The target was a prevent-host-death protein from Pseudomonadota, or possibly one domain of it. Proteins of this family are the antitoxins of bacterial toxin–antitoxin pairs.

Target sequence: MAGISANELKIKGVMAIQTALEQHDEAVISVRGKERFVVMDVAHYQYLRECELTAALAESHADIAAGRYVKESAEQHLARLESMG

The starting design was a 92-residue minibinder with this sequence: QVLVEISSPAVQRALRRLTGAPDLRASLIIRAGDDASAEERRARADRALRVLRALWRSGRLDLEEARRISPDTFEFTDPDDPGFTFEVRLAR

Predicted complex (target, then binder):
Amino acid sequence: MAGISANELKIKGVMAIQTALEQHDEAVISVRGKERFVVMDVAHYQYLRECELTAALAESHADIAAGRYVKESAEQHLARLESMG
Amino acid sequence: QVLVEISSPAVQRALRRLTGAPDLRASLIIRAGDDASAEERRARADRALRVLRALWRSGRLDLEEARRISPDTFEFTDPDDPGFTFEVRLAR
């Protein structure tokens, strides 16, 4: 995984990010020798969010099949919402 | 009708990312008939998540503009079918 120090980012600006992402999908920004942030382009970010949704769909199917959910009547639901306000 | 609340780890993670609320416990709440099959419940959950994704992709998923129906719960409507609504709960 490509690394960028905070000092490199301060000096080179977005060019440090662009250069790191030419050969890697993600880069890590280090601050005082500690990895603190990850940077990626928007397309890669969107791809990861699509993967998360795919996993969420699969897990919701498994939860429903196994009965792993909370079910309440519409009346109970409304009462719960009103008690919070 | 009944409300079905789903909060598995992957569902929570997706909801947090789509809504921008990373520190909250998230759940998806769908409406289903009392006698709905597991298949119908799945289809409604699928549809709700896909509606949220479409709103997110178009830049229209903004909790400050969303319909808040209680302190921790937001209601969303499929823009292509106003009769299909679902909720997202974002609780501490």

The site comprised a long target helix (Y45 to A65), a short strand (V70 to S73) and a further helix (A74 to M84). The binder's first strand paired with the target strand, its first two helices lay against the long helix, and its later strands and a loop met the further helix. All structures and outcomes described here came from computational prediction rather than measurement and may not reflect real binding.

Each mutant carried two substitutions in the binder and was compared with the parent, the best design up to that point. Residues belong to the binder unless identified as the target's.

The first mutant combined A38S, in the second helix, with E87K, in the fourth strand. A38 had only grazed target I64, while E87 had packed against and hydrogen-bonded to target H77. The pair was predicted to be unfavorable for binding. No reliable pose was obtained, possibly because lysine could not replace the carboxylate as a partner for the histidine.

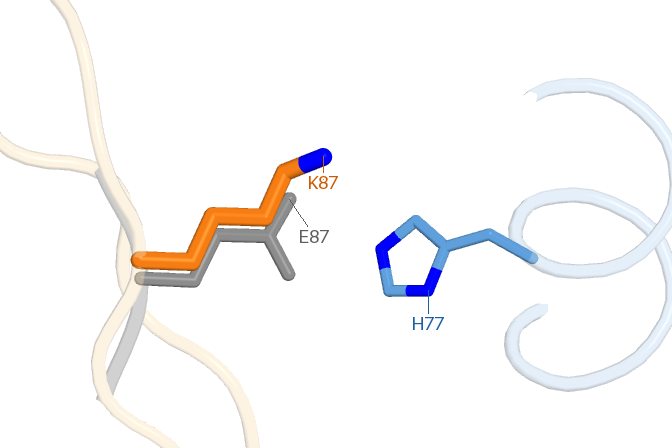
E87K near target H77, with the old side chain gray, the new one orange and target residues blue, as in all close-ups. The close-ups each come from a single predicted structure, whose polar contacts are dashed; the text counts only contacts that most of the models share.

R41A and L49R both altered the second helix. R41 had contacted target I64 and hydrogen-bonded to target Y69, and L49 had rested on target A56 and L57. Predicted binding was greatly reduced. The model could not place the binder with confidence; removing the R41 contacts and forcing a charge onto a nonpolar patch were both plausible causes.

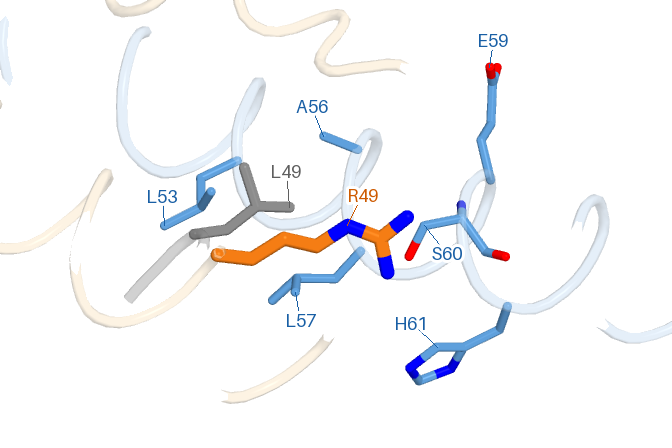
L49R, laid onto the parent's pose, with target L53, A56, L57 and S60.

The next mutant carried R42Q, in the second helix, and the loop substitution P71S. R42 had packed against target H61 and I64, and P71 against target M84. The computed result was an improvement, and this mutant became the parent. Q42 kept both contacts and added a hydrogen bond to the backbone of target H61, whereas S71 only brushed target M84 and G85. The new bond may have helped, although the two contributions were not separated.

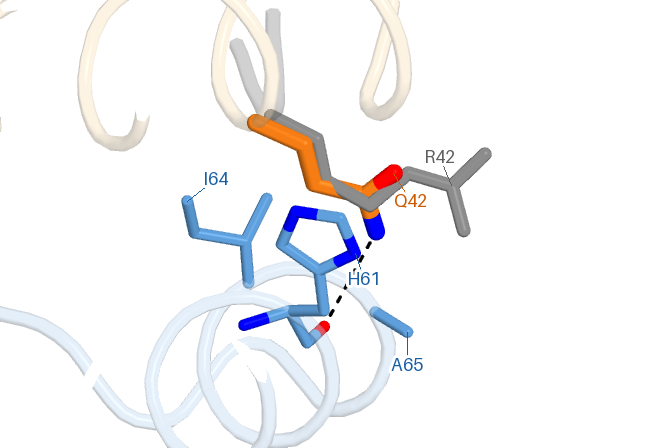
R42Q with target H61, I64 and A65.

Q1S changed the N-terminus, which had lightly touched target S73 and A74, and R13K changed a first-helix residue at the fringe of target E52. This mutant was predicted to hold the target more loosely than the parent. S1 still grazed target A74, K13 packed against target E52, and I6 lost contact with target S60. These small differences offered no clear explanation.

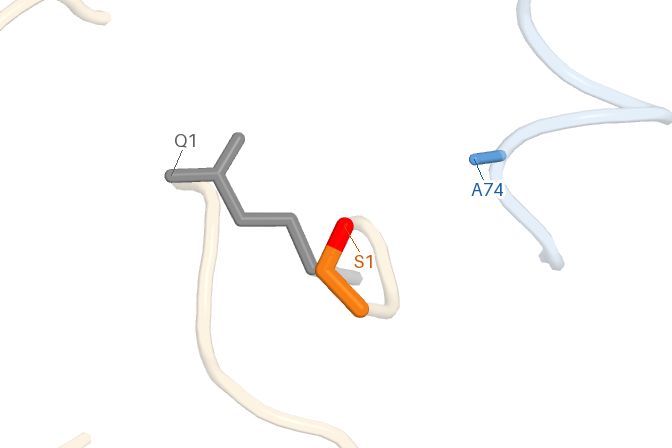
Q1S beside target A74.

A10Q was paired with Q42L. A10, in the first helix, had sat against target A55 and E59, with a backbone hydrogen bond to the latter, and Q42 had bonded to the backbone of target H61 while also touching target I64. The mutant was modelled as associating far less readily than the parent. It had no dependable pose. Glutamine may have been too large for the close approach at position 10, and leucine could not supply the side-chain hydrogen bond at 42.

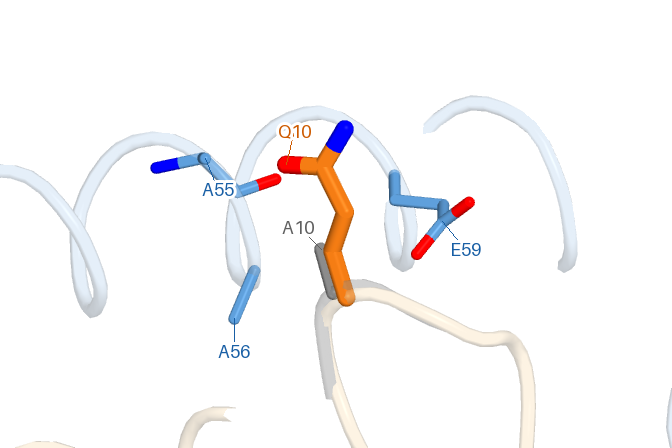
A10Q with target A55, A56 and E59.

I6L and R53Y followed. I6, in the first strand, had contacted target S60, D63 and I64; R53, in the second helix, had formed a salt bridge with target E50 and packed on target L53. The mutant was expected to surpass the parent in binding, and both substitutions were carried forward. L6 touched only target I64, while Y53 lay against target R49, E50 and L53 and hydrogen-bonded to E50. The ring probably suited a surface made of leucine and the aliphatic stems of charged residues.

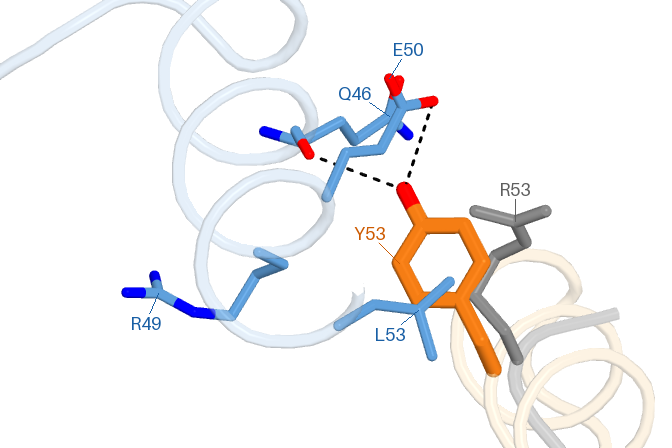
R53Y with target Q46, R49, E50 and L53.

E5N was introduced with V11A. E5 had paired through its backbone with target V70, and V11, in the first helix, had packed on target A56 and S60. The combination was predicted to be strongly unfavorable for binding. N5 made no stable contact, and A11 barely reached target A56 and E59. Asparagine's low strand propensity may have loosened the pairing, while alanine left the helical contact underfilled.

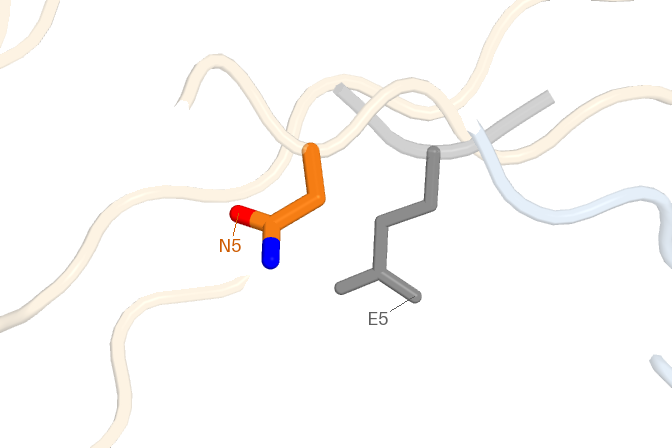
E5N, with the parent laid onto the mutant's pose and no target residue near enough to draw.

L49K replaced the leucine resting on target A56 and L57, and S70Q replaced a loop serine that lay against target L81. Computed binding fell sharply. K49 formed a salt bridge with target E50, hydrogen-bonded to target T54 and touched target L53 and L57. However, Q70 had no lasting contact, and S8 lost its hydrogen bonds to target E59 and D63. As with arginine, a charge at 49 may have suited the nonpolar patch poorly, even with a new partner.

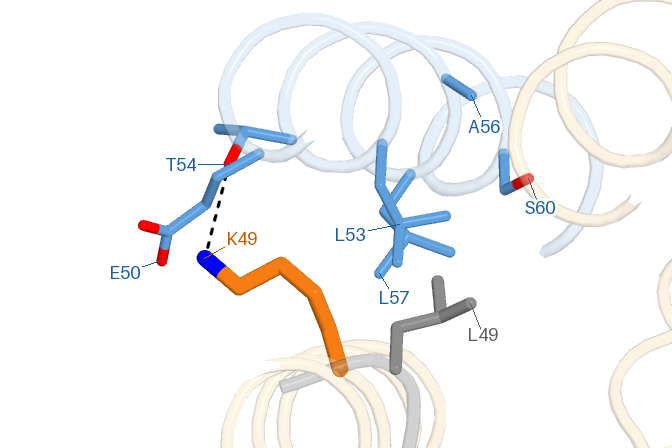
L49K with target E50, L53, T54, A56 and L57.

Y53F and W56Y exchanged aromatic residues in the second helix. Y53 had contacted target R49, E50 and L53, and W56 had packed on target Y45 and R49. The change was predicted to be neutral, and the parent was retained. F53 packed on target E52 and L53 without the bond to E50, Y56 hydrogen-bonded to target Y45, and S8 lost both its hydrogen bonds. Either ring seemed acceptable at each position, unless gains and losses had cancelled.

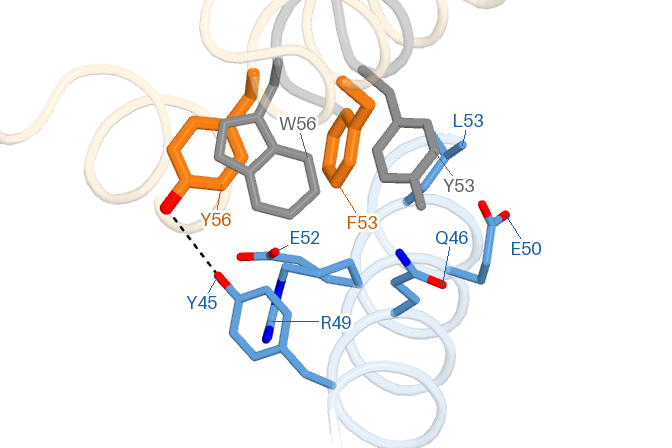
Y53F and W56Y with target Y45, R49, E50, E52 and L53.

S70W and E87L changed the residues that had met target L81 and H77, respectively. The mutant was predicted to hold the target much more loosely than the parent. No trustworthy pose emerged. Tryptophan may have crowded the loop, and leucine could not hydrogen-bond to the histidine.

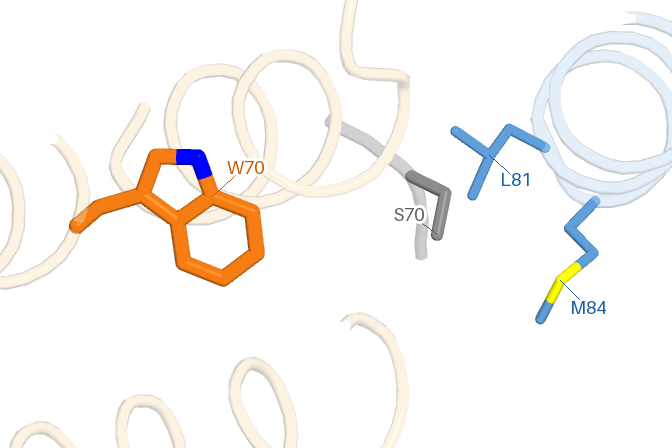
S70W, laid onto the parent's pose, with target L81 and M84.

L6Y was combined with R17D. L6 had packed on target I64, and R17, in the first helix, had formed a salt bridge with target E52 while lying against the like-charged target R49. Modelled association was far weaker than the parent's. Y6 reached target S60, I64 and Y69, hydrogen-bonding to S60, but D17 made no steady contact and V11 left target A56. Repulsion between aspartate and target E52 was a likely factor, though the bulkier tyrosine may also have displaced the first helix.

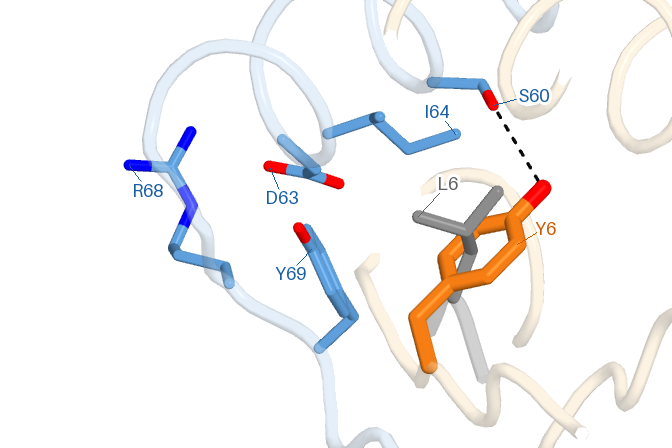
L6Y with target S60, D63, I64 and Y69.

D46T altered a second-helix residue that had packed on target L57 and hydrogen-bonded to target H61, and D72I altered a loop residue lying against target M84. The mutant was expected to fall well short of the parent in binding. The pose shifted: T46 had no stable contact, I72 now met target I64, and contacts with target H77 and L81 were lost. The newly hydrophobic loop may have favored a different placement, or β-branched threonine may have disturbed the helix.

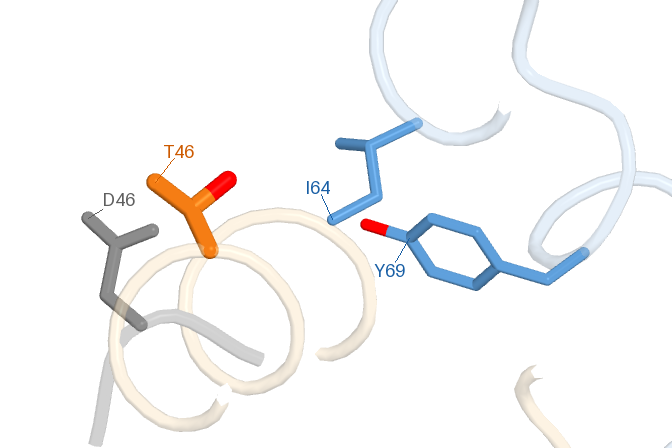
D46T, with the parent laid onto the mutant's pose, near target I64 and Y69.

S71P restored the original proline and was paired with E87A. In the parent, S71 had hydrogen-bonded to the backbone of target M84, and E87 to target H77. The pair was predicted to be unfavorable for binding. Neither new residue kept a steady contact, and I29, I69 and D72 lost theirs with target H77, L81 and M84, respectively. The two hydrogen bonds had probably helped hold this target helix against the binder.

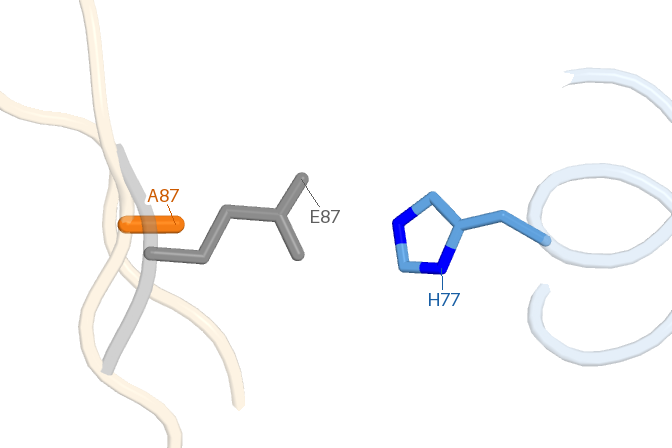
E87A near target H77.

E5I changed the strand residue paired with target V70, and S8Y changed the loop serine that had hydrogen-bonded to target E59 and D63. Predicted binding was markedly reduced. I5 preserved the pairing and added packing on target V70 and E72, but Y8 merely packed on target D63, and A10 and V11 lost contact with target A55 and S60. Tyrosine was probably too long to place its hydroxyl where serine had, disturbing the start of the first helix.

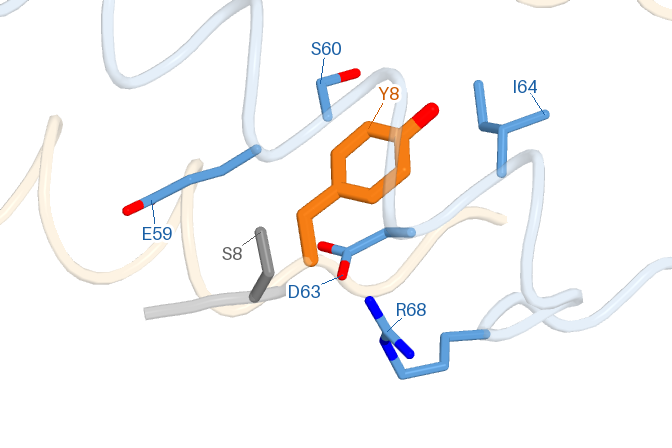
S8Y with target E59, S60, D63 and I64.

L3N was tested with D46G. L3, in the first strand, had paired with the backbone of target E72 and packed on target A74 and H77; D46 had contacted target L57 and H61. The computed effect was neutral, so the parent stayed. N3 kept the pairing and the contact with target H77, while G46 only skimmed target L57. The hydrogen bond from D46 to target H61 therefore appeared dispensable.

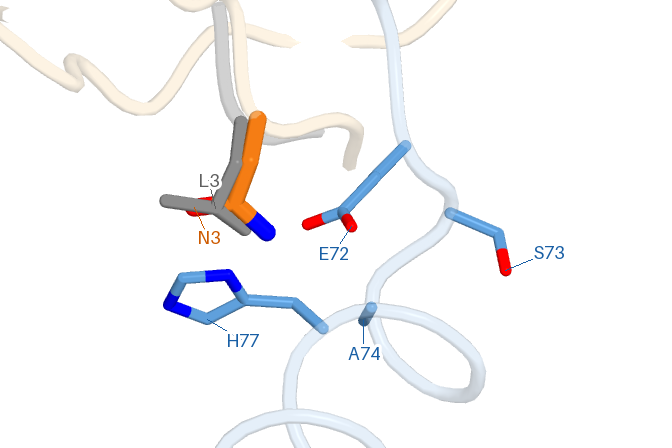
L3N with target E72, S73, A74 and H77.

S70L and S71L replaced the loop serines that had packed on target L81 and bonded to the backbone of target M84. The mutant was predicted to grip the target less tightly than the parent. Neither leucine made a lasting contact, and I69 also lost target L81. Although this target surface was hydrophobic, the loop apparently needed small residues to approach it.

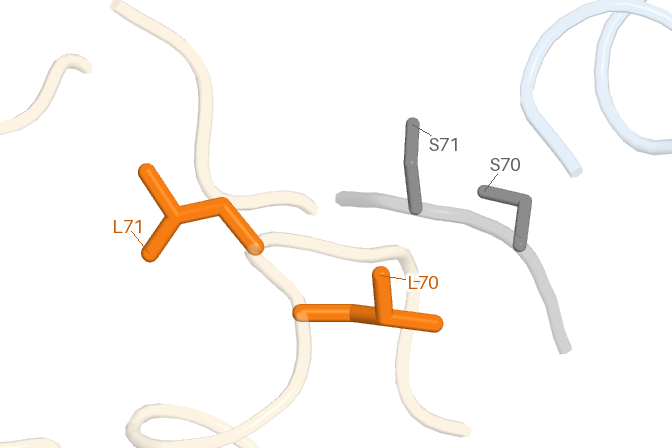
S70L and S71L, with the parent laid onto the mutant's pose and no target residue near enough to draw.

V4Q replaced a first-strand valine that had packed on target Y69, and R50V a second-helix arginine that had only grazed target L53 and L57. The mutant was modelled as associating much less readily than the parent. Its placement was uncertain. Glutamine may have weakened the strand and its nonpolar contact, while valine, a poor helix former, could have unsettled the helix.

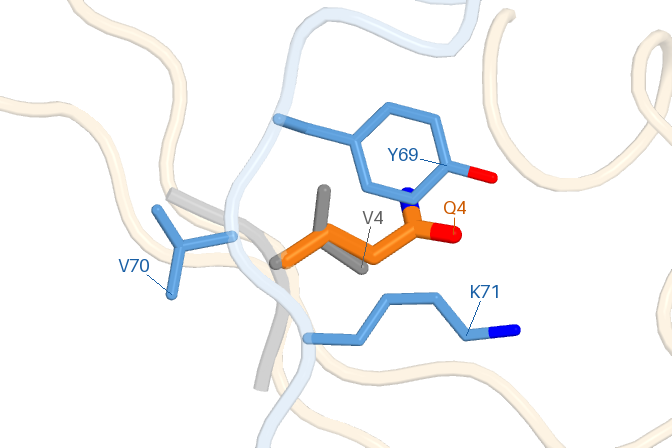
V4Q with target Y69, V70 and K71.

A14F was paired with D46E. A14, in the first helix, had scarcely reached target E52 and A56, and D46 had touched target L57 and hydrogen-bonded to target H61. The mutant was expected to exceed the parent in binding and replaced it. F14 packed on target E52, L53 and A56, R17 gained packing on target E52, and E46 kept only the contact with target L57. The ring plausibly filled space that alanine had left empty, though glutamate's higher helix propensity may also have contributed.

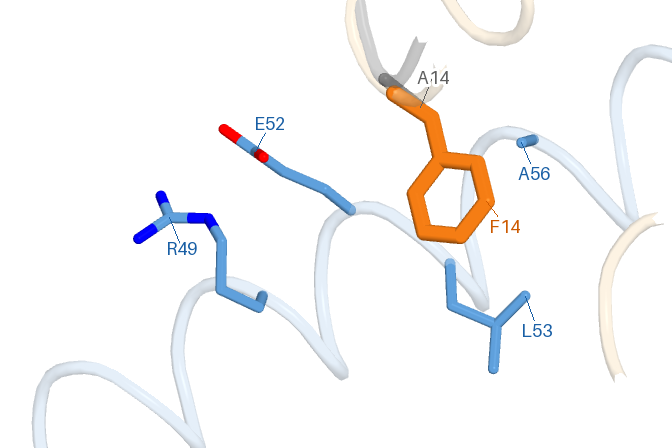
A14F with target R49, E52, L53 and A56.

This mutant was the best design overall. It carried I6L, A14F, R42Q, D46E, R53Y and P71S, had a confidently modelled interface, and was predicted to bind far better than the starting design.

Final sequence: QVLVELSSPAVQRFLRRLTGAPDLRASLIIRAGDDASAEERQARAERALRVLYALWRSGRLDLEEARRISSDTFEFTDPDDPGFTFEVRLAR

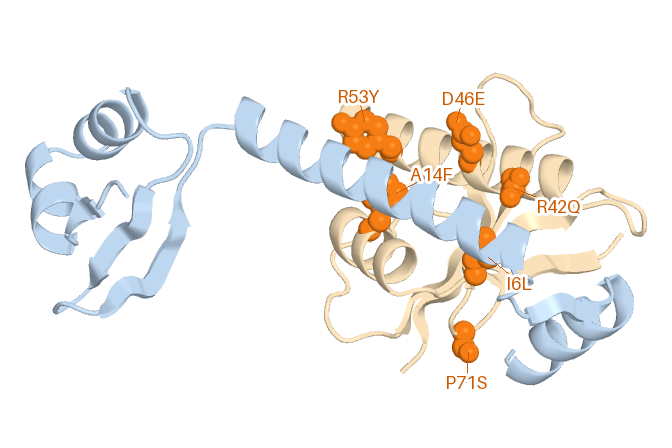
The final complex, with the target pale blue, the binder pale orange and side chains that differ from the start as orange spheres.

Because substitutions were always paired, preferences at individual positions remained inferences. Along the target strand, the predictions favored backbone pairing from binder residues 3 and 5, with V4 on target Y69 and L6 on target I64. On the long target helix they favored nonpolar cover of L53, A56 and L57, supplied by the binder's V11, F14, L49 and an aromatic residue at 53, with another ring at 56 against target Y45. They also favored small residues at 8 and 10 beside target E59, and polar partners around this core: S8 for target E59 and D63, R17 for target E52, R41 for target Y69 and Q42 for the backbone of target H61. At the further helix, they favored E87 against target H77 and serines at 70 and 71 near target L81 and M84.

Positions 3 and 46 appeared more tolerant. The predictions disfavored mutants with a positive charge at 49, an acid at 17, larger side chains at 8, 10, 70 or 71, or any of the tested replacements for E5 or E87, even when the mutant gained contacts of its own.